# Substitutions in a minibinder against TagK

The target was the bacterial tagatose-1-phosphate kinase TagK.

Target sequence: MIHTLTLNTAIDMNIFCDPLQPAAVNRTRQTEYCPNGKGVNVSLVLHHYQQPTHVMGIFGGFTGRYIVEELRKQHINVTPAWVAEPTRINIFINDGSDEYKLVKSRRAD

Starting binder sequence: SGYGYKARLQSPKTLVFTFEEYADAKDIKSAIQYYKDARKNSGLKIENIIVNANVKDPKKFRQNLLPLAFKYLTDDETADVMIFIIP

Here is the predicted structure of the unmutated complex.
């Protein structure tokens, strides 16, 4: 069995929309929320190929709870360490011709 | 050394720790410091850490590892490192 440990868990919010218009309300065509983090992704691949795996990671807030819940729905065992700061959301916007990436700065220690 | 593990660069990007049967939290803390020193001194960007937990109680080993990793491996440079623990 392989245990993965992810120190930098995240949710990827993938947004698909028409070309962005400044100073206007931009409606999305589609929004997807994907658990992310290098170790989380490795365990997802191992699980897909029916290899024994266990996710360990650092999670926080409602976003961290979302990831843990989604992994457990897929029958992946998870051992979280909980912190006060919510697990970050990375935002990826595809407006048909360009991709924009908005990433929260890592915590300041 | 004197700690209950051996460390080896498997490649420029992959650092391997092999822990001895009775390795404990002090050995894990030492291994974390070894990684930080190696990162600082090598000029190499370590992207993967493989932990061979050839220990008597792998579950207890992982229970010790998680809080130590949280406490000592939370800077920006360690946030993107992939860590594998076997078994």
């Amino acid at each position: 069995m392989i245990h993965t440990l992810t120190l930098n868990t995240a949710i990827d919010m993938n947004i698909f929309c028409d070309p962005l218009q400044p100073a206007a309300v931009n409606r999305t065509r589609q929004t997807e929320y994907c658990p992310n983090g290098k170790g989380v992704n490795v365990s997802l691949v191992l699980h897909h190929y029916q290899q024994p795996t266990h996710v360990m990671g650092i999670f926080g807030g409602f976003t961290g709870r979302y990831i843990v819940e989604e992994l457990r729905k897929q029958h992946i065992n998870v051992t979280p360490a909980w912190v006060a700061e919510p697990t970050r959301i990375n935002i990826f916007i595809n407006d048909g011709s360009d991709e924009y990436k908005l990433v929260k700065s890592r915590r300041a220690d | 050394s004197g700690y209950g593990y051996k460390a080896r660069l498997q490649s420029p990007k992959t650092l391997v720790f092999t822990f001895e049967e009775y390795a404990d939290a002090k050995d894990i803390k030492s291994a974390i410091q070894y990684y930080k020193d190696a990162r600082k001194n090598s000029g190499l960007k370590i992207e993967n850490i493989i932990v061979n937990a050839n220990v008597k109680d792998p579950k207890k080993f992982r229970q010790n590892l998680l809080p130590l990793a949280f406490k000592y491996l939370t800077d920006d440079e360690t946030a993107d490192v992939m860590i594998f623990i076997i078994p």

All structures and changes in binding were computational predictions, unconfirmed by measurement.

## 1. Position 62

The first substitution was R to F at position 62, in the binder's second helix, where arginine hydrogen-bonded to target H3 and lay against H3 and M56. The variant came out about level in the prediction, so the starting design remained the baseline. Phenylalanine touched both residues without the hydrogen bond, its ring perhaps compensating.

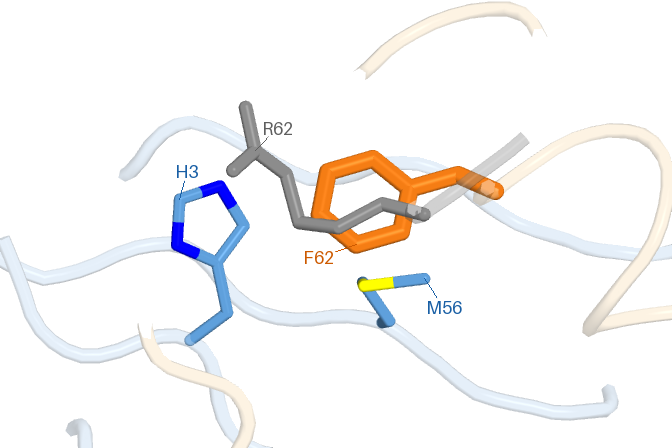
R to F at position 62, with the old side chain gray, the new one orange, and target H3 and M56 blue. These views use one predicted model apiece and draw its polar contacts as dashes; a bond that most other predictions lack is treated as absent in the text.

## 2. Positions 66 and 70

In the same helix, L to M at position 66 accompanied F to Y at position 70. Leucine had touched target M56 and A81, and phenylalanine target I58 and V83. The pair came out ahead in the prediction and became the baseline. Both positions kept their partners, and M66 also reached target L5. Flexible methionine may have suited this hydrophobic patch, although neither substitution could be credited alone.

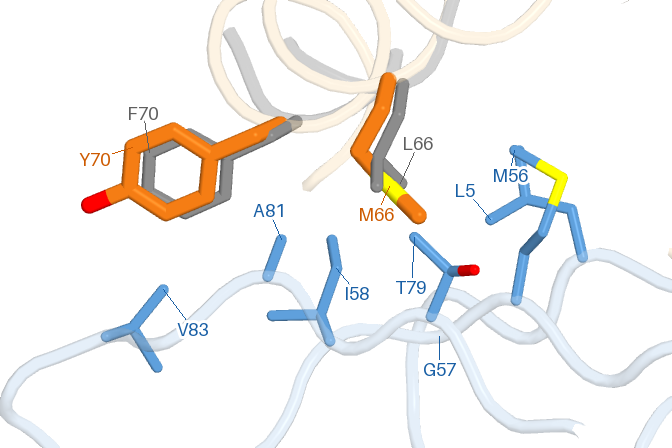
L to M at position 66 and F to Y at position 70, near target L5, M56, I58, A81 and V83.

## 3. Positions 70, 83 and 85

This variant combined Y to R at position 70, I to Q at position 83 and I to M at position 85. Y70 had touched target I58 and V83, while the isoleucines, in the binder's fourth strand, made backbone hydrogen bonds with target L5 and H3. The prediction put it far behind the baseline. R70 kept its partners, but the binder shifted and both bonds disappeared, suggesting that disrupted strand pairing was responsible.

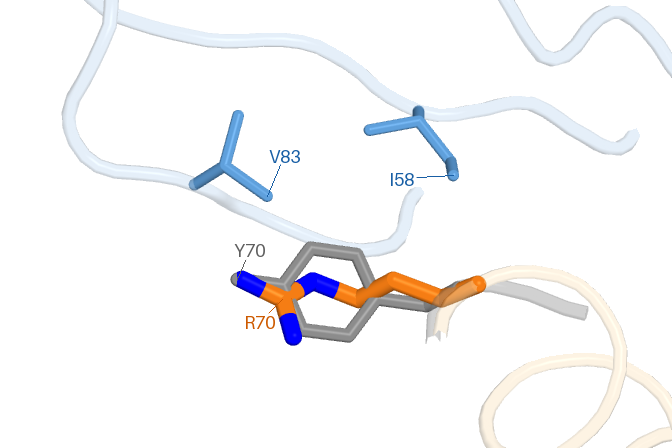
Y to R at position 70, beside target I58 and V83.

## 4. Position 87

P to N at position 87 altered the binder's last residue, whose backbone hydrogen-bonded to target H3. The variant fell behind in the prediction. Asparagine only grazed target M1 and H3, so the chain end may have lost an anchor.

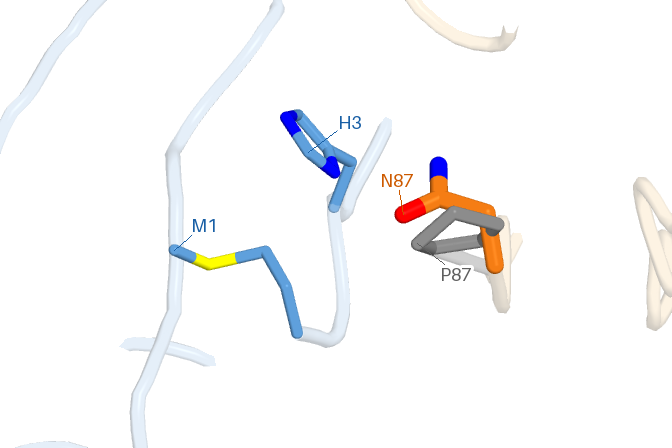
P to N at position 87, near target M1 and H3.

## 5. Position 87

P to D at position 87 replaced the same proline, bonded to target H3. This variant came out ahead in the prediction and was carried forward. D87 made a backbone hydrogen bond with target M1, plausibly extending the strand pairing, although a few contacts elsewhere were lost.

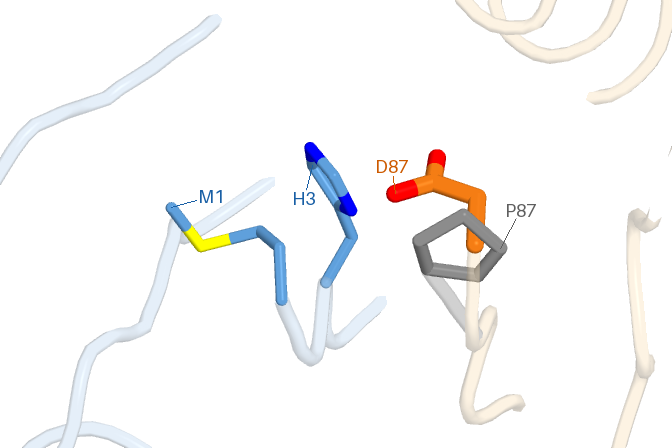
P to D at position 87, near target M1 and H3.

## 6. Positions 51 and 66

V to I at position 51, in the third strand, accompanied M to F at position 66. Valine had no lasting target contact, whereas methionine touched target L5, M56, I58 and A81. In the prediction, the pair finished behind the baseline. F66 missed target I58, and binder R62 lost its hydrogen bond. The rigid ring may have fitted poorly, though I51 could have affected the binder internally.

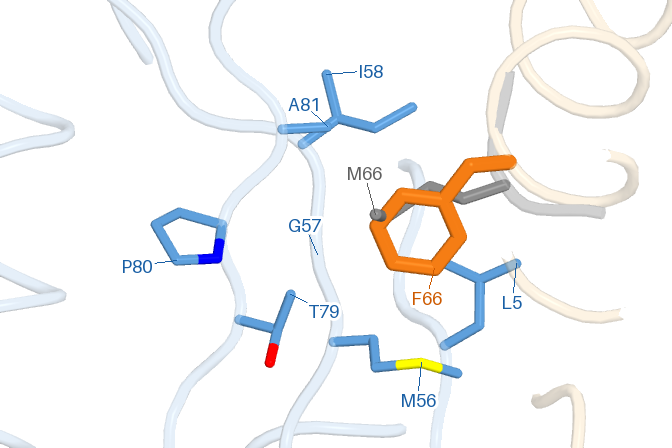
M to F at position 66, among target L5, M56, I58 and A81.

## 7. Position 69

A to V at position 69 enlarged a second-helix residue resting on target L7. The prediction placed this variant behind. Valine also reached target L5, but binder M82 lost contact with target G39 and V42. The branched side chain may have strained the helix or nudged the interface.

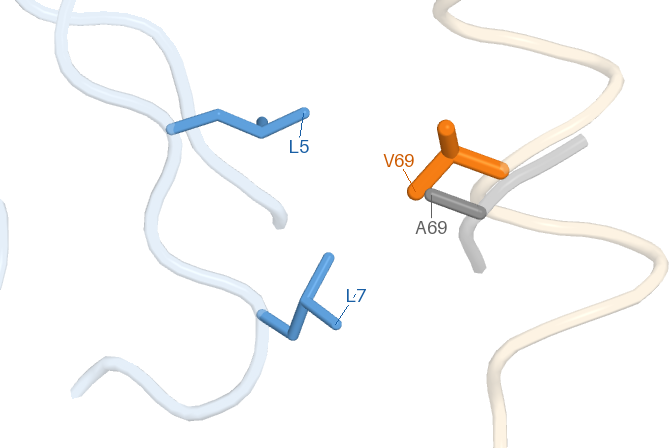
A to V at position 69, beside target L5 and L7.

## 8. Positions 70, 79 and 82

Y to M at position 70 came with A to D at position 79 and M to A at position 82. On the target, Y70 had touched I58 and V83, loop residue A79 had brushed L7 and N8, and strand residue M82 had covered K38, G39 and V42. The prediction was about even, leaving the baseline unchanged. D79 hydrogen-bonded to target N8 and formed salt bridges with target R88 and R106. M70 exchanged target V83 for A81, and A82 scarcely reached target K38. Gains and losses may have cancelled.

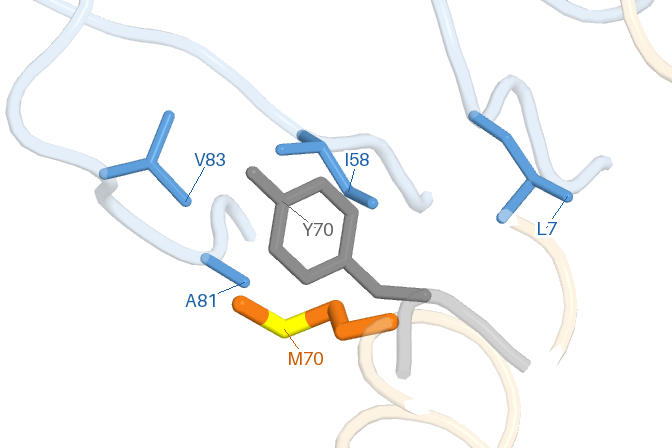
Y to M at position 70, near target I58, A81 and V83.

## 9. Position 62

R to L at position 62 replaced the arginine contacting target H3 and M56. It came out behind in the prediction. Like phenylalanine, leucine touched both but could not hydrogen-bond, and it perhaps lacked the flat surface to compensate.

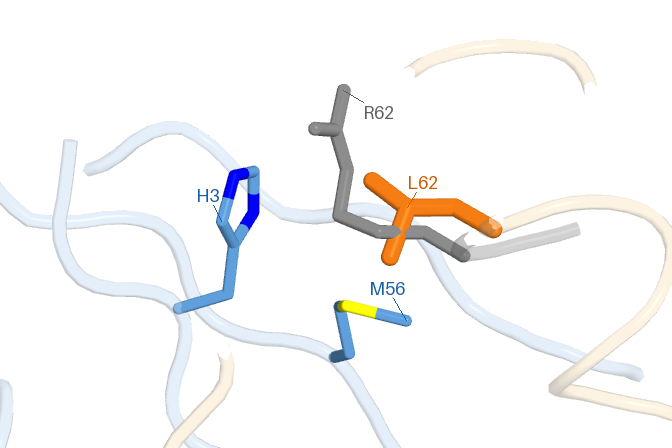
R to L at position 62, beside target H3 and M56.

## 10. Position 84

F to I at position 84 replaced a fourth-strand ring lying against target T4 and V42. The variant moved ahead in the prediction and became the baseline. Isoleucine kept only T4, so the contacts did not explain the gain, though its preference for strands may have helped.

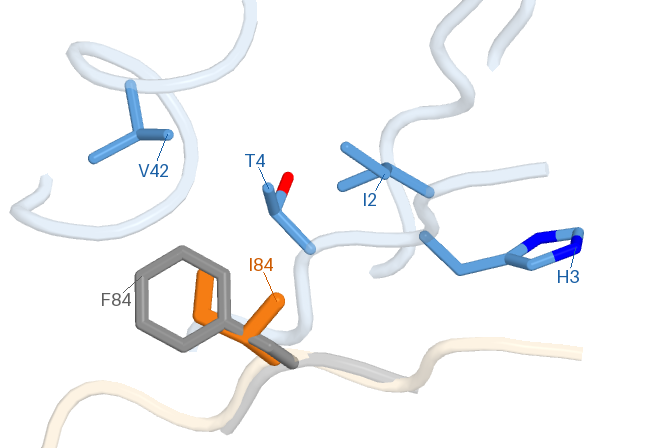
F to I at position 84, near target T4 and V42.

## 11. Positions 82 and 87

M to W at position 82 was paired with D to W at position 87. Methionine had touched target K38 and V42, and aspartate had bonded to the backbone of target M1. The pair fell far behind in the prediction. W82 added target G39 and W87 hydrogen-bonded to target H3, but the M1 bond vanished and the second helix lost contacts. The bulky rings may have pried it away.

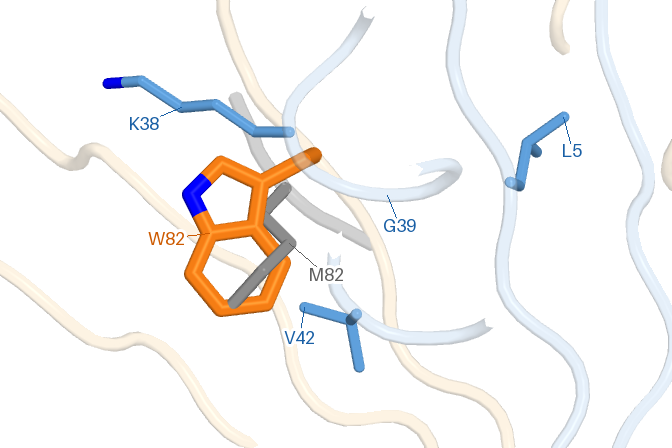
M to W at position 82, beside target K38, G39 and V42.

## 12. Position 73

L to V at position 73 shortened a loop residue touching target L7. The prediction left this variant behind the baseline. Valine still reached L7, but binder D80 lost its polar links to target N8 and K38, suggesting a rearranged loop.

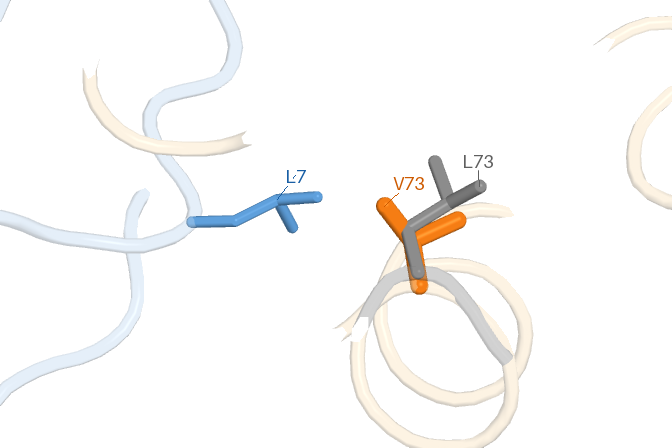
L to V at position 73, beside target L7.

## 13. Position 70

Y to F at position 70 removed the hydroxyl from the ring against target I58 and V83. Predicted binding hardly changed, and Y70 stayed. Phenylalanine kept both contacts, implying that the hydroxyl contributed little here.

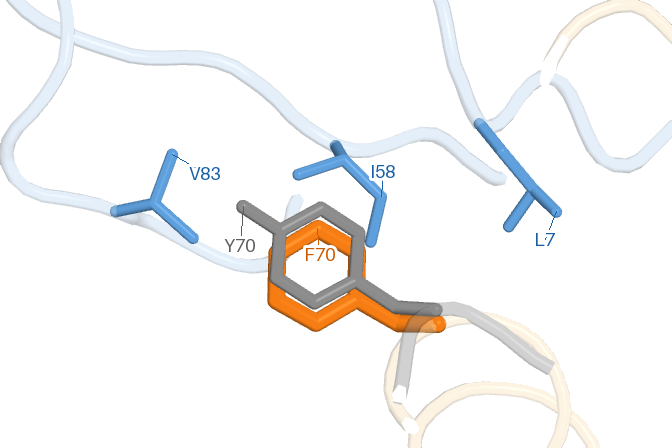
Y to F at position 70, near target I58 and V83.

## 14. Position 66

M to S at position 66 shortened the side chain spanning target L5, M56, I58 and A81. The variant drew roughly level in the prediction, and M66 was retained. Serine made only glancing contact, while binder L65 reached target L5 and binder Y70 engaged target R106. These neighbors may have compensated, leaving methionine's part in the earlier gain uncertain.

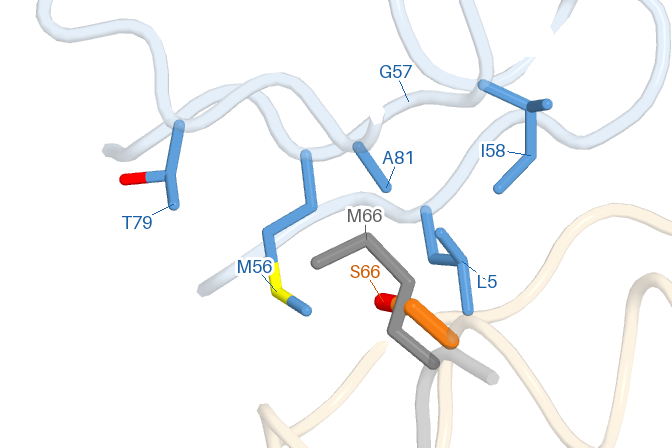
M to S at position 66, among target L5, M56, I58 and A81.

## 15. Positions 38, 82 and 84

A to F at position 38, in the first helix, joined M to A at position 82 and I to H at position 84. A38 had no persistent target contact, M82 touched target K38 and V42, and I84 touched target T4. Together they came out ahead in the prediction and formed the new baseline. A82 kept target K38, H84 took over target V42, and F38 still made no lasting contact. Binder E47 and D76 gained target K38 and S105, respectively, although D87 lost its backbone bond. Alanine may have made room for neighbors, but no substitution was isolated.

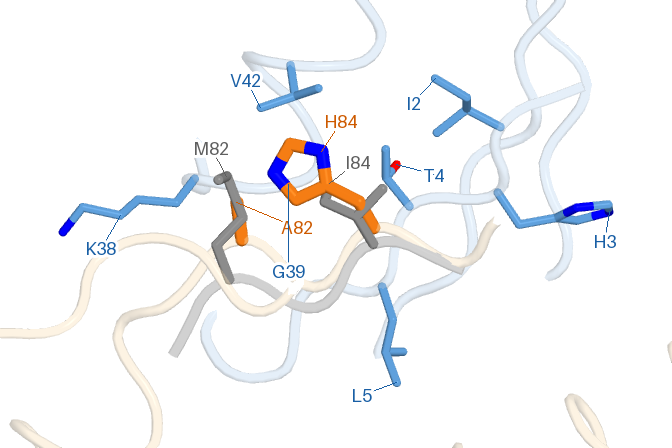
M to A at position 82 and I to H at position 84, near target T4, K38 and V42.

## 16. Position 80

D to S at position 80 replaced a loop aspartate that hydrogen-bonded to target N8 and formed a salt bridge with target K38. The variant dropped behind in the prediction. Serine made only a backbone hydrogen bond to K38, so the missing charge probably mattered.

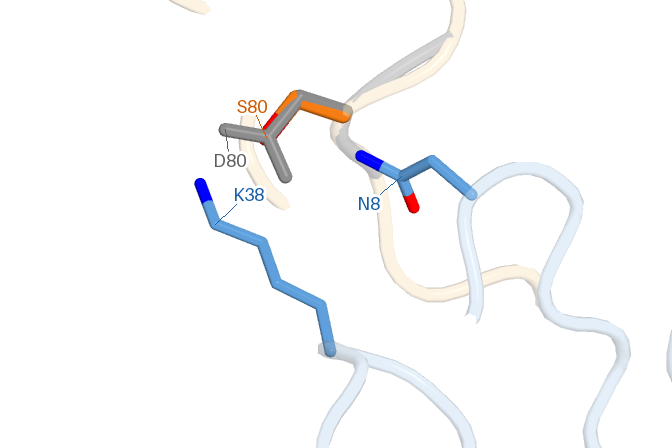
D to S at position 80, beside target N8 and K38.

## 17. Position 74

T to D at position 74 changed a loop residue whose backbone hydrogen-bonded to target R106. It came out far behind in the prediction. Aspartate formed a salt bridge with R106, but binder E47, Y70 and D80 lost contacts with target K38, R107 and N8, respectively. The new pairing may have distorted the loop.

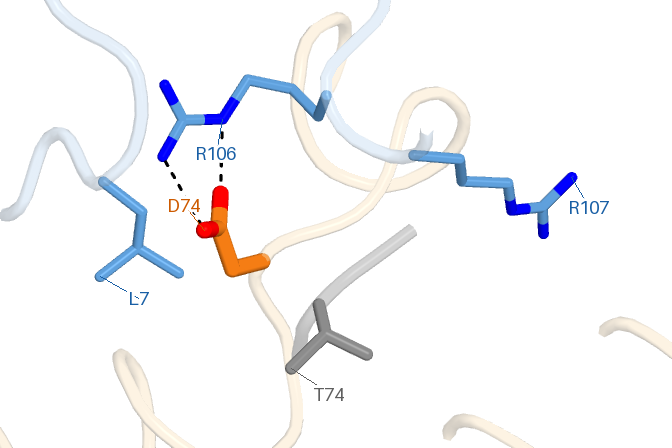
T to D at position 74, near target L7, R106 and R107.

## The final design and what the predictions favored

Variant 15 was the best overall, far ahead of the start in the prediction. It carried F38, M66, Y70, A82, H84 and D87.

Final binder sequence: SGYGYKARLQSPKTLVFTFEEYADAKDIKSAIQYYKDFRKNSGLKIENIIVNANVKDPKKFRQNLMPLAYKYLTDDETADVAIHIID

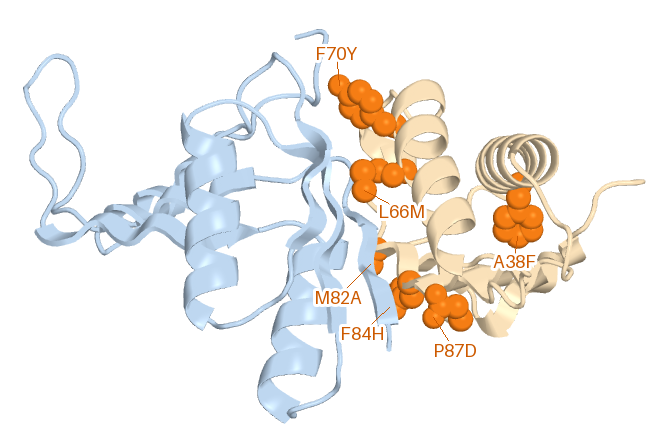
The final complex, with the target pale blue, the binder pale orange and side chains differing from the start as orange spheres.

The predictions favored a binder strand paired with target H3 and L5 through isoleucines at positions 85 and 83, with aspartate preferred at position 87. Alanine at 82 and histidine at 84 were favored in combination with F38.

Along the second helix, they favored arginine or phenylalanine over leucine at 62, and small alanine over valine at 69. Either tyrosine or phenylalanine served at 70. Methionine at 66 covered the target's hydrophobic patch, although serine was tolerated. In the binder's loop, they favored L73 against target L7, T74 beside target R106, and acidic D80 facing target K38 and N8.

The predictions weighed most heavily against the combination that broke strand pairing, paired tryptophans at 82 and 87, and aspartate at 74. Added bulk or a new salt bridge did not reliably improve predicted binding when neighboring contacts were lost.